The binder covers a largely hydrophobic surface on an SRPBCC family protein from Actinomycetota, formed by a helical stretch and neighboring strands and loops, with lysine and arginine side chains alongside.

Target sequence: MSRITVSIELNASPARVWEIVEPVERHIDWMADAVAIRFHSDQTRGVGTSFDCDTKVGPIKLTDKMEITHWIPGEAMGVKHSGIVTGTGVFTLSPLDSGNRTQFTWSEKLTFPWWLGGPIGEVIGGGIVLKAIWRRNLKKLKALVEAAPK

Starting sequence of the 66-residue helical minibinder: QFNLLEFFAENGFDEDWKQETLSDIYEDLKDDPEDLAIFKEALESMSEEGQMGIAFLYAMFSKKAQ

A model of the two together, with the target as the first chain:
Amino acid sequence: MSRITVSIELNASPARVWEIVEPVERHIDWMADAVAIRFHSDQTRGVGTSFDCDTKVGPIKLTDKMEITHWIPGEAMGVKHSGIVTGTGVFTLSPLDSGNRTQFTWSEKLTFPWWLGGPIGEVIGGGIVLKAIWRRNLKKLKALVEAAPK
Amino acid sequence: QFNLLEFFAENGFDEDWKQETLSDIYEDLKDDPEDLAIFKEALESMSEEGQMGIAFLYAMFSKKAQ
């Protein structure tokens, strides 16, 4: 099991950041791994929200099943997912500079199938490759947050 | 029964694709030379299947059109 934690400082309050990240369907705008999101019901927010998340790698389309497990407005959102890679993820919003800025932290625990690099690949690949990908995701989120009107 | 490398090759994930994808990983790591060095050393100890698996993992999480 690989555990990834990355953070970035955002020039917006936690409440403002939450407004941008709360729409689950818009996560494809800053998360590099999602091509499409399809909700399983009319529920699109809150704990128990369930959806498919598509990823495409060349001609191969992969679908993860996702469920929101934590929903604390302005503070945290958590998910569990299953597919080729299974795990849980959570982001948290921590106030900085008297609440004028936010420390956004992405944490994820992942279980990889044996054939995705074996034991060495799981430790090194999960720690290094996924950390690099998520740093890039967070930089994209930062750009979106800081380009949005106050 | 299931041949992983054959499955990848049948779907266009061949040696050229692998090397291009590993090059993209190196570019993402260029500003972290310590991580880049560790990654390159780990690759040398991986099987061909392992290297392809890491490339596929990266592509899966990176919105990379392949």

Every structure and mutation effect here comes from computational prediction, with nothing measured. Each variant is built on and compared with the baseline, the best design so far. Residues belong to the binder unless identified as the target's.

## Variant 1: position 17

Trp17, in helix 2, makes no consistent contact with the target. What does Trp17 to Ile do?

Result: The mutation is predicted to be neutral and is not kept. Ile17 also stays clear of the target, which probably explains the tolerance.

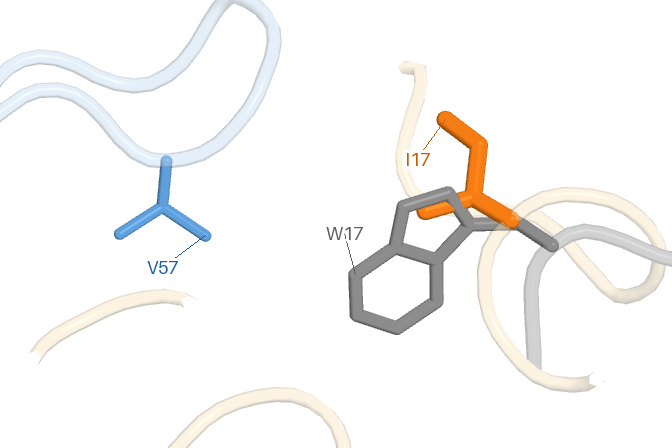
Trp17 to Ile with target Val57, showing the old side chain in gray, the new in orange and the target in blue. Only one of the repeated predictions is pictured each time, with dashes for its possible hydrogen bonds; the text goes by what most predictions agree on, which may be fewer bonds.

## Variant 2: position 38

Ile38, in helix 3, rests against target Ile128. How does Ile38 to Trp fare?

Result: It is predicted to bind worse, so Ile38 stays. Trp38 still meets target Ile128, but Asp35, Met60 and Phe61 lose packing against target Ile128, Val85 and Leu130, respectively. The bulky ring may shift how the binder sits.

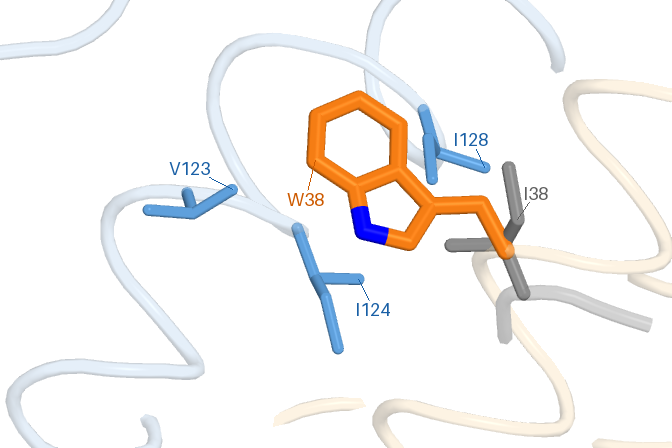
Ile38 to Trp beside target Val123, Ile124 and Ile128.

## Variant 3: positions 58 and 63

Tyr58, in helix 4, contacts target Val129 and Ile133, while Lys63, in the tail, hydrogen-bonds to the target backbone at Ile28 and Ala32. What follows from Tyr58 to Phe with Lys63 to Leu?

Result: The pair is predicted to be deleterious and is dropped. Phe58 keeps the same packing, and Leu63 touches target Met31, Ala32 and Lys140 without the hydrogen bonds. Their loss may contribute, but neither mutation is tested alone.

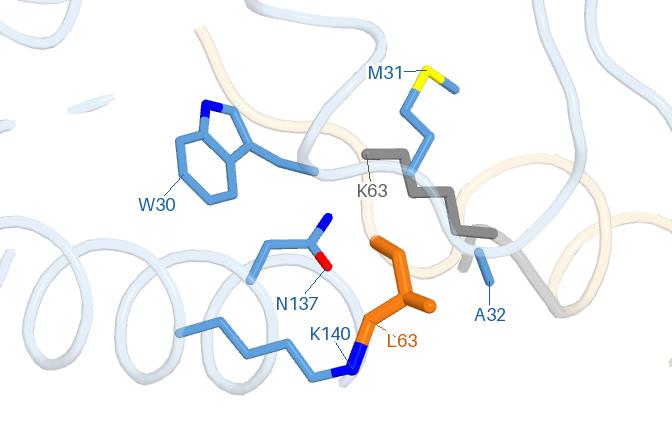
Lys63 to Leu near target Met31, Ala32 and Lys140, with the old binder overlaid on the new pose.

## Variant 4: positions 28 and 62

Asp28, in helix 2, forms a salt bridge with target Arg136. Ser62, in helix 4, grazes target Ala32 and Arg136. What do Asp28 to Tyr and Ser62 to Trp do?

Result: They are predicted to diminish binding, and the baseline stands. Tyr28 contacts target Ala132 and Arg135 and hydrogen-bonds to target Arg136, while Trp62 meets target Asp33 and Arg136. These gains may not repay the lost salt bridge and reduced packing by Phe56 and Phe61.

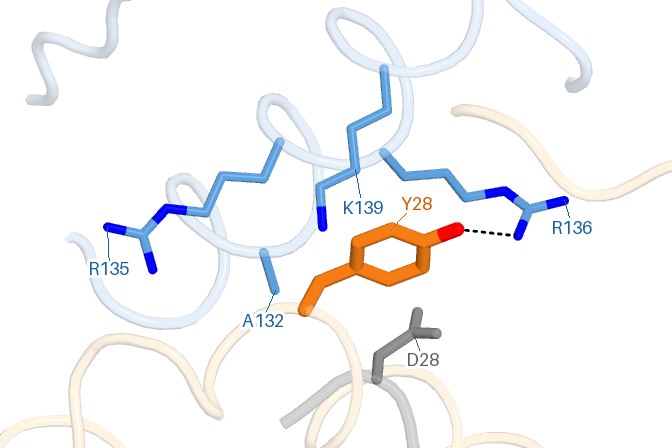
Asp28 to Tyr beside target Ala132, Arg135 and Arg136.

## Variant 5: positions 38 and 53

Ile38 contacts target Ile128, and Gly53, in helix 4, brushes target Trp115 and Leu116. How does Ile38 to Thr with Gly53 to Tyr compare?

Result: Binding is predicted to be about unchanged, and neither is kept. Thr38 retains its partner, and Tyr53 lies against target Trp115 and Leu116. Leu4 loses target Trp115, so gains and losses may cancel.

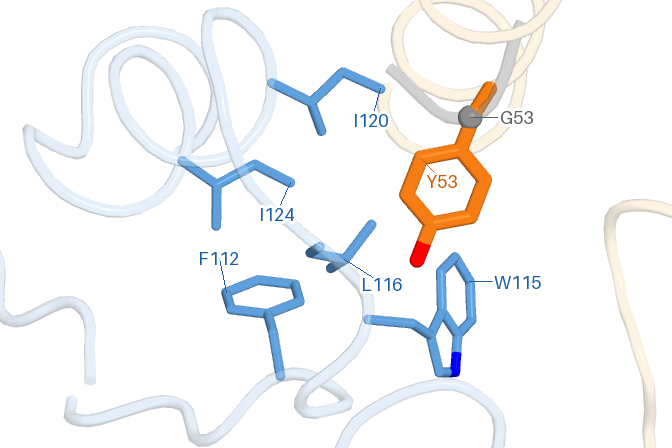
Gly53 to Tyr near target Phe112, Trp115 and Leu116.

## Variant 6: positions 35 and 65

Asp35, in helix 3, touches target Ile128 and forms a salt bridge with target Lys131. Ala65, in the tail, has no regular partner. What comes of Asp35 to Glu with Ala65 to Asn?

Result: This variant is predicted to bind better and becomes the baseline. Glu35 keeps those contacts and adds a salt bridge to target Arg135, while Asn65 skims target Lys56, Val57 and Gly58. Either the charge pairing or the tail contact could be responsible.

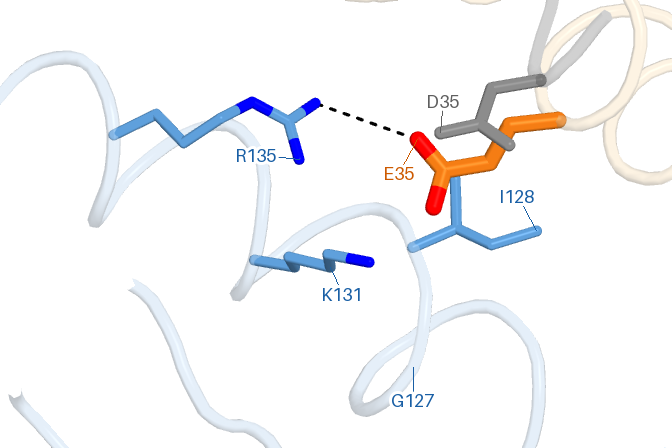
Asp35 to Glu beside target Ile128, Lys131 and Arg135.

## Variant 7: positions 16, 51 and 65

Asp16 (helix 2) and Gln51 (helix 4) lack lasting target contacts, and Asn65 lightly touches target Lys56, Val57 and Gly58. What do Asp16 to Glu, Gln51 to Arg and Asn65 to Ala do?

Result: The combination is predicted to be deleterious and is discarded. None of the new residues engages the target, and Glu35 loses its bridge to target Arg135. Asn65 may therefore be useful, though the other mutations could act indirectly.

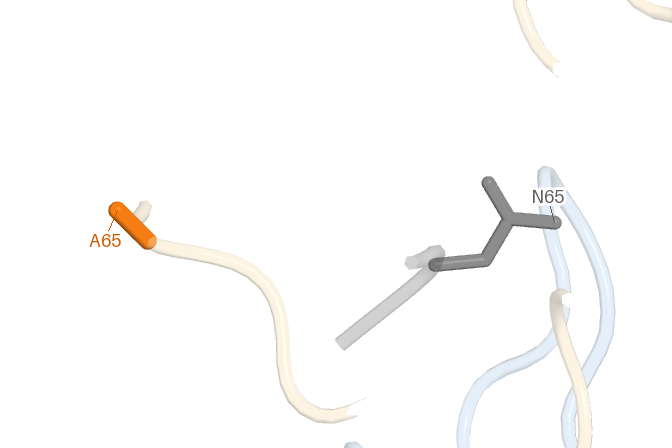
Asn65 to Ala, with the old binder overlaid on the new pose and no target residue near enough to draw.

## Variant 8: positions 35 and 56

Glu35 pairs with target Lys131 and Arg135, while Phe56, in helix 4, contacts target Val57, Ile60 and Trp115. How do Glu35 to Asp and Phe56 to Ile fare?

Result: They are predicted to diminish binding and are not kept. Asp35 makes both salt bridges, though it no longer touches target Ile128. Ile56 trades the ring's partners for target Leu116, and Phe7 loses target Ile60. Lost packing thus seems a likelier cause than charge.

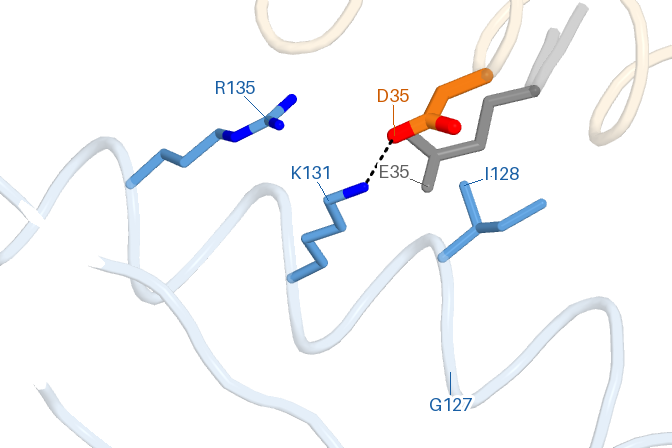
Glu35 to Asp beside target Ile128, Lys131 and Arg135.

## Variant 9: positions 35, 53 and 56

Glu35 and Phe56 start with those same contacts, and Gly53 lies at the edge of target Trp115 and Leu116. What follows from Glu35 to Asp, Gly53 to Ser and Phe56 to Asn?

Result: The variant is predicted to bind far worse and is dropped. It cannot be placed reliably on the target, so contacts offer no explanation. Putting polar asparagine against a hydrophobic patch is a plausible cause.

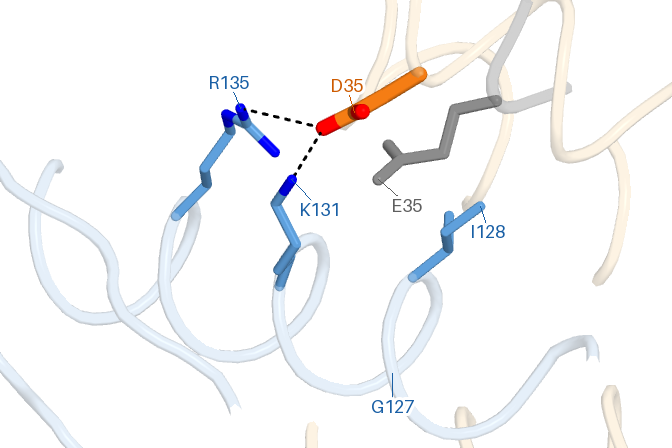
Glu35 to Asp with target Gly127, Ile128, Lys131 and Arg135.

## Variant 10: position 32

Asp32, in the loop between helices 2 and 3, paired with target Arg135 at the start but has no stable partner in this baseline. What does Asp32 to His do?

Result: It is predicted to boost binding and joins the baseline. His32 lies against target Arg135, suggesting that its ring offers the arginine a useful surface while Glu35 supplies the opposite charge. Some packing elsewhere along the target helix is lost, apparently at a tolerable cost.

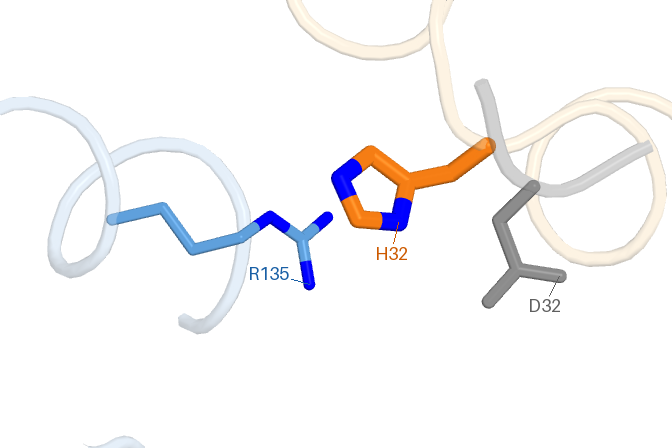
Asp32 to His beside target Arg135.

## Variant 11: positions 56, 58 and 62

Phe56 now contacts target Val57, Ile60 and Leu62. Tyr58 hydrogen-bonds to target Arg136, which Ser62 grazes. What comes of Phe56 to Tyr, Tyr58 to Phe and Ser62 to Pro?

Result: Together they are predicted to be deleterious, and the baseline holds. Tyr56 exchanges target Ile60 for target Trp115, and Phe58 cannot make the hydrogen bond. Pro62 remains peripheral but may distort the helix end, since Lys63 loses its contacts. Any of these could contribute.

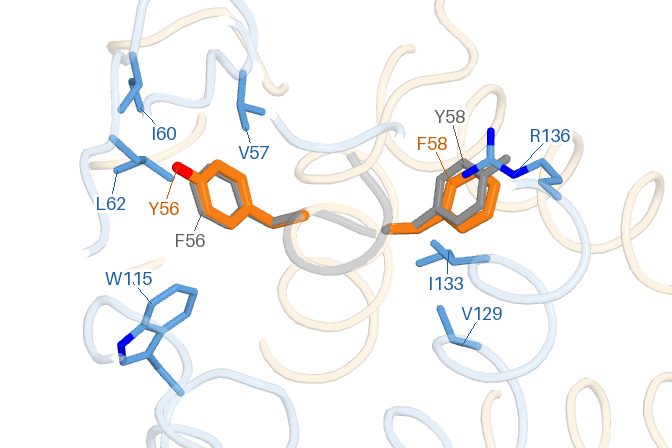
Phe56 to Tyr and Tyr58 to Phe with target Val57, Ile60, Trp115 and Arg136.

## Variant 12: position 11

Asn11, in helix 1, leans on target Ile60. How does Asn11 to Ile compare?

Result: The change is predicted to be neutral, so the baseline stays. Ile11 contacts target Pro59 and Ile60, a reasonable hydrophobic match that seems to add little.

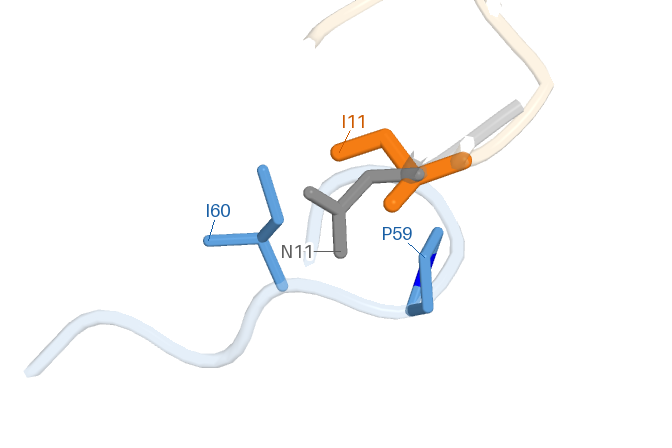
Asn11 to Ile beside target Pro59 and Ile60.

## Variant 13: position 4

Leu4, in helix 1, sits against target Trp115. What does Leu4 to Met do?

Result: It is predicted to bind about equally well and is not adopted. Met4 keeps the contact, suggesting that either hydrophobic side chain can cover the ring.

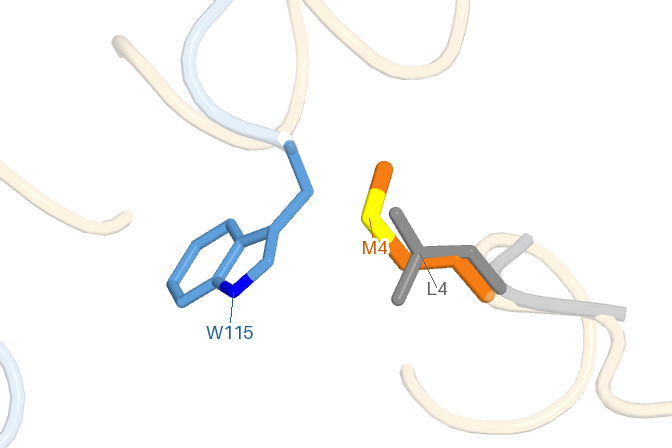
Leu4 to Met beside target Trp115.

## Variant 14: positions 38, 56 and 62

Ile38 touches target Ile128, Phe56 covers target Val57, Ile60 and Leu62, and Ser62 skims target Ala32, Asp33 and Arg136. How do Ile38 to Trp, Phe56 to Tyr and Ser62 to Leu fare?

Result: They are predicted to be strongly deleterious and are discarded. Trp38 adds target Val123, Tyr56 loses target Leu62, and Leu62 of the binder meets target Ile133 and Arg136. Trp38 is unfavorable alone, and extra bulk in helix 4 may compound a poor fit.

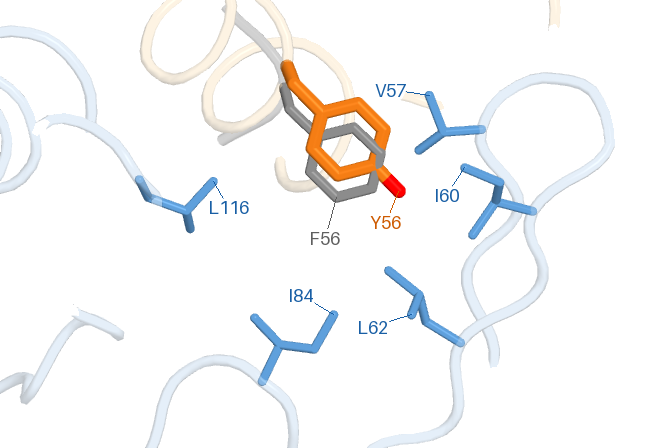
Phe56 to Tyr near target Val57, Ile60 and Leu62.

## Variant 15: positions 29 and 61

Leu29, in helix 2, contacts target Ile128 and Ala132. Phe61, in helix 4, nestles among target Asp33, Val85, Leu130 and Ile133. What follows from Leu29 to Phe with Phe61 to Gly?

Result: The variant is predicted to bind worse and is dropped. Phe29 keeps the same partners, but Gly61 only brushes target Ala32, Ile133 and Asn137. Removing the ring probably leaves hydrophobic space unfilled, and glycine may also loosen the helix.

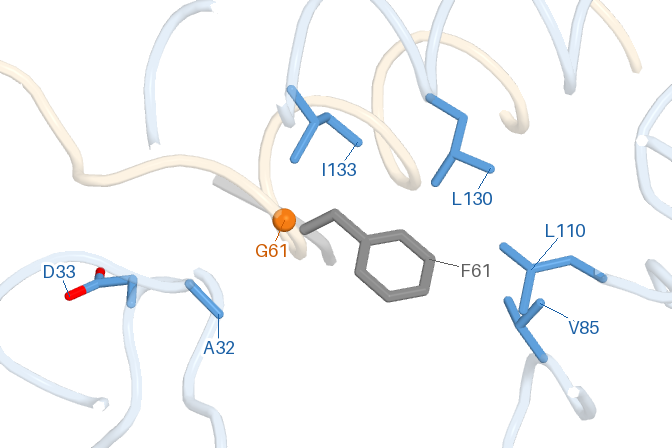
Phe61 to Gly among target Asp33, Val85, Leu130 and Ile133.

## Variant 16: positions 11 and 13

Asn11 touches target Ile60, and Phe13, in the following loop, spans target Val57 through Ile60. What do Asn11 to Thr and Phe13 to Ser do?

Result: The pair is predicted to diminish binding and is not kept. Thr11 just reaches target Pro59, Ser13 has no consistent partner, and Phe56 loses target Ile60. Small polar side chains probably leave this nonpolar turn poorly covered.

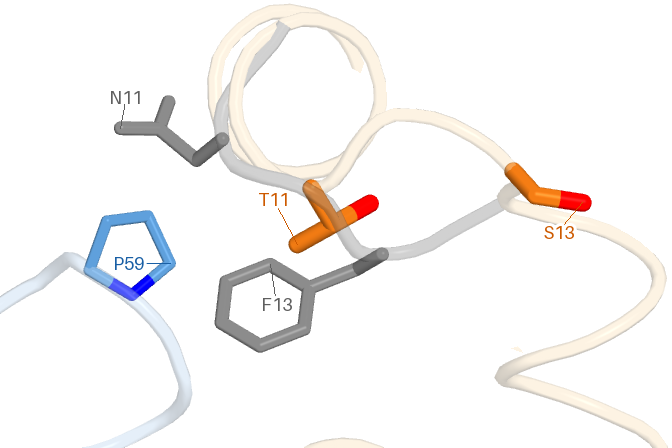
Asn11 to Thr and Phe13 to Ser with target Pro59, the old binder overlaid on the new pose.

## Variant 17: positions 29, 60 and 62

Leu29 contacts target Ile128 and Ala132, and Met60, in helix 4, reaches target Val57, Leu62, Ile84 and Val85. Ser62 grazes target Ala32, Asp33 and Arg136. What comes of Leu29 to Phe, Met60 to Ile and Ser62 to Lys?

Result: They are predicted to diminish binding sharply, and the baseline stands. No dependable binding arrangement emerges, so explanations are tentative. Branched isoleucine may fit poorly where flexible methionine sits, and Lys62 may repel target Arg136.

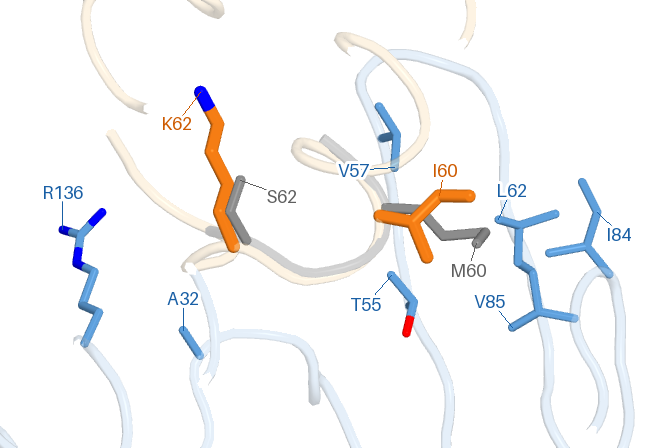
Met60 to Ile and Ser62 to Lys with target Val57, Leu62, Ile84 and Arg136.

## Variant 18: positions 11, 25 and 63

Asn11 contacts target Ile60, and Ile25, in helix 2, contacts target Val129. Lys63 touches target Ala32 and hydrogen-bonds to the backbone of target Ile28. How do Asn11 to Ile, Ile25 to Val and Lys63 to Gly fare?

Result: The combination is predicted to be beneficial and becomes the baseline. Ile11 keeps target Ile60, while Val25 and Gly63 only graze target Val129 and Ala32, respectively. Ser62 now meets target Ile133, and Gln66 hydrogen-bonds to the target backbone at Ala32 and Asp33. Since Ile11 is neutral alone, a plausible reading is that flexible glycine lets the tail settle onto the target, though Val25 may contribute.

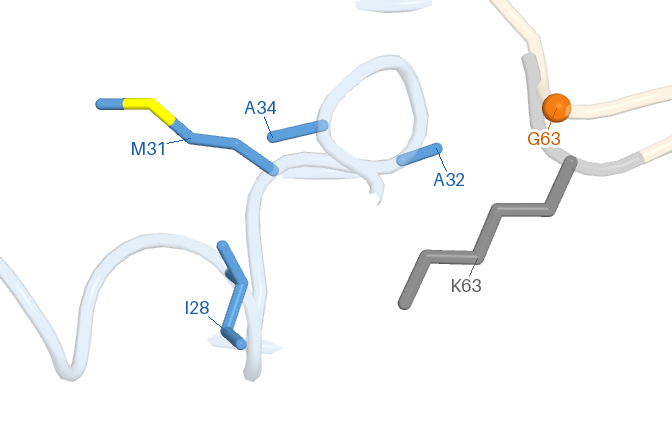
Lys63 to Gly near target Ile28, Met31, Ala32 and Ala34.

## What this target wants

Variant 18 is the best design overall and is predicted to bind far better than the start. It carries Asn11 to Ile, Ile25 to Val, Asp32 to His, Asp35 to Glu, Lys63 to Gly and Ala65 to Asn.

Final sequence: QFNLLEFFAEIGFDEDWKQETLSDVYEDLKDHPEELAIFKEALESMSEEGQMGIAFLYAMFSGKNQ

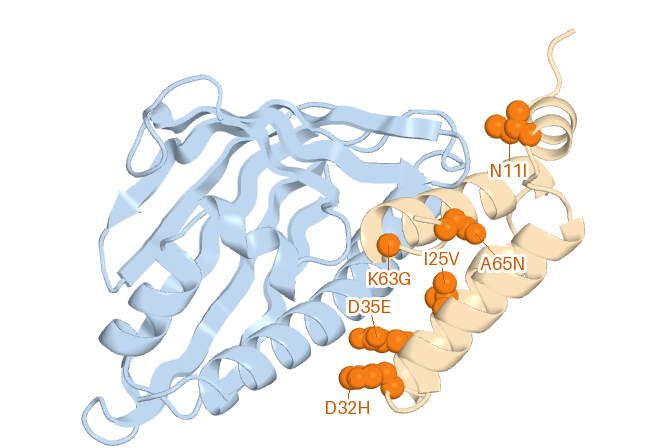
The final complex, with the target pale blue, the binder pale orange and side chains that differ from the start as orange spheres.

The predictions favor a hydrophobic center on helix 4. Phe56 and flexible Met60 cover target Val57 and Leu62, Phe61 fills the space by target Val85, Leu130 and Ile133, and Tyr58 combines packing with a hydrogen bond to target Arg136. Around them, the favored design has aromatic Phe13 over target Ile60, a modest side chain at position 38 against target Ile128, and leucine or methionine at position 4 against target Trp115.

Along the basic edge, the predictions favor acidic Asp28 facing target Arg136, with Glu35 and the His32 ring facing target Arg135. In the tail, they favor small Ser62 and Gly63, with polar Asn65 and Gln66 lying along the target backbone.

They disfavor tryptophan at position 38, along with combinations that replace Phe13, Phe56, Tyr58, Met60 or Phe61, or put a large residue or proline at position 62. Because most mutations come in groups, the clearest single-residue lessons from the predictions are to use histidine at position 32 and avoid tryptophan at position 38.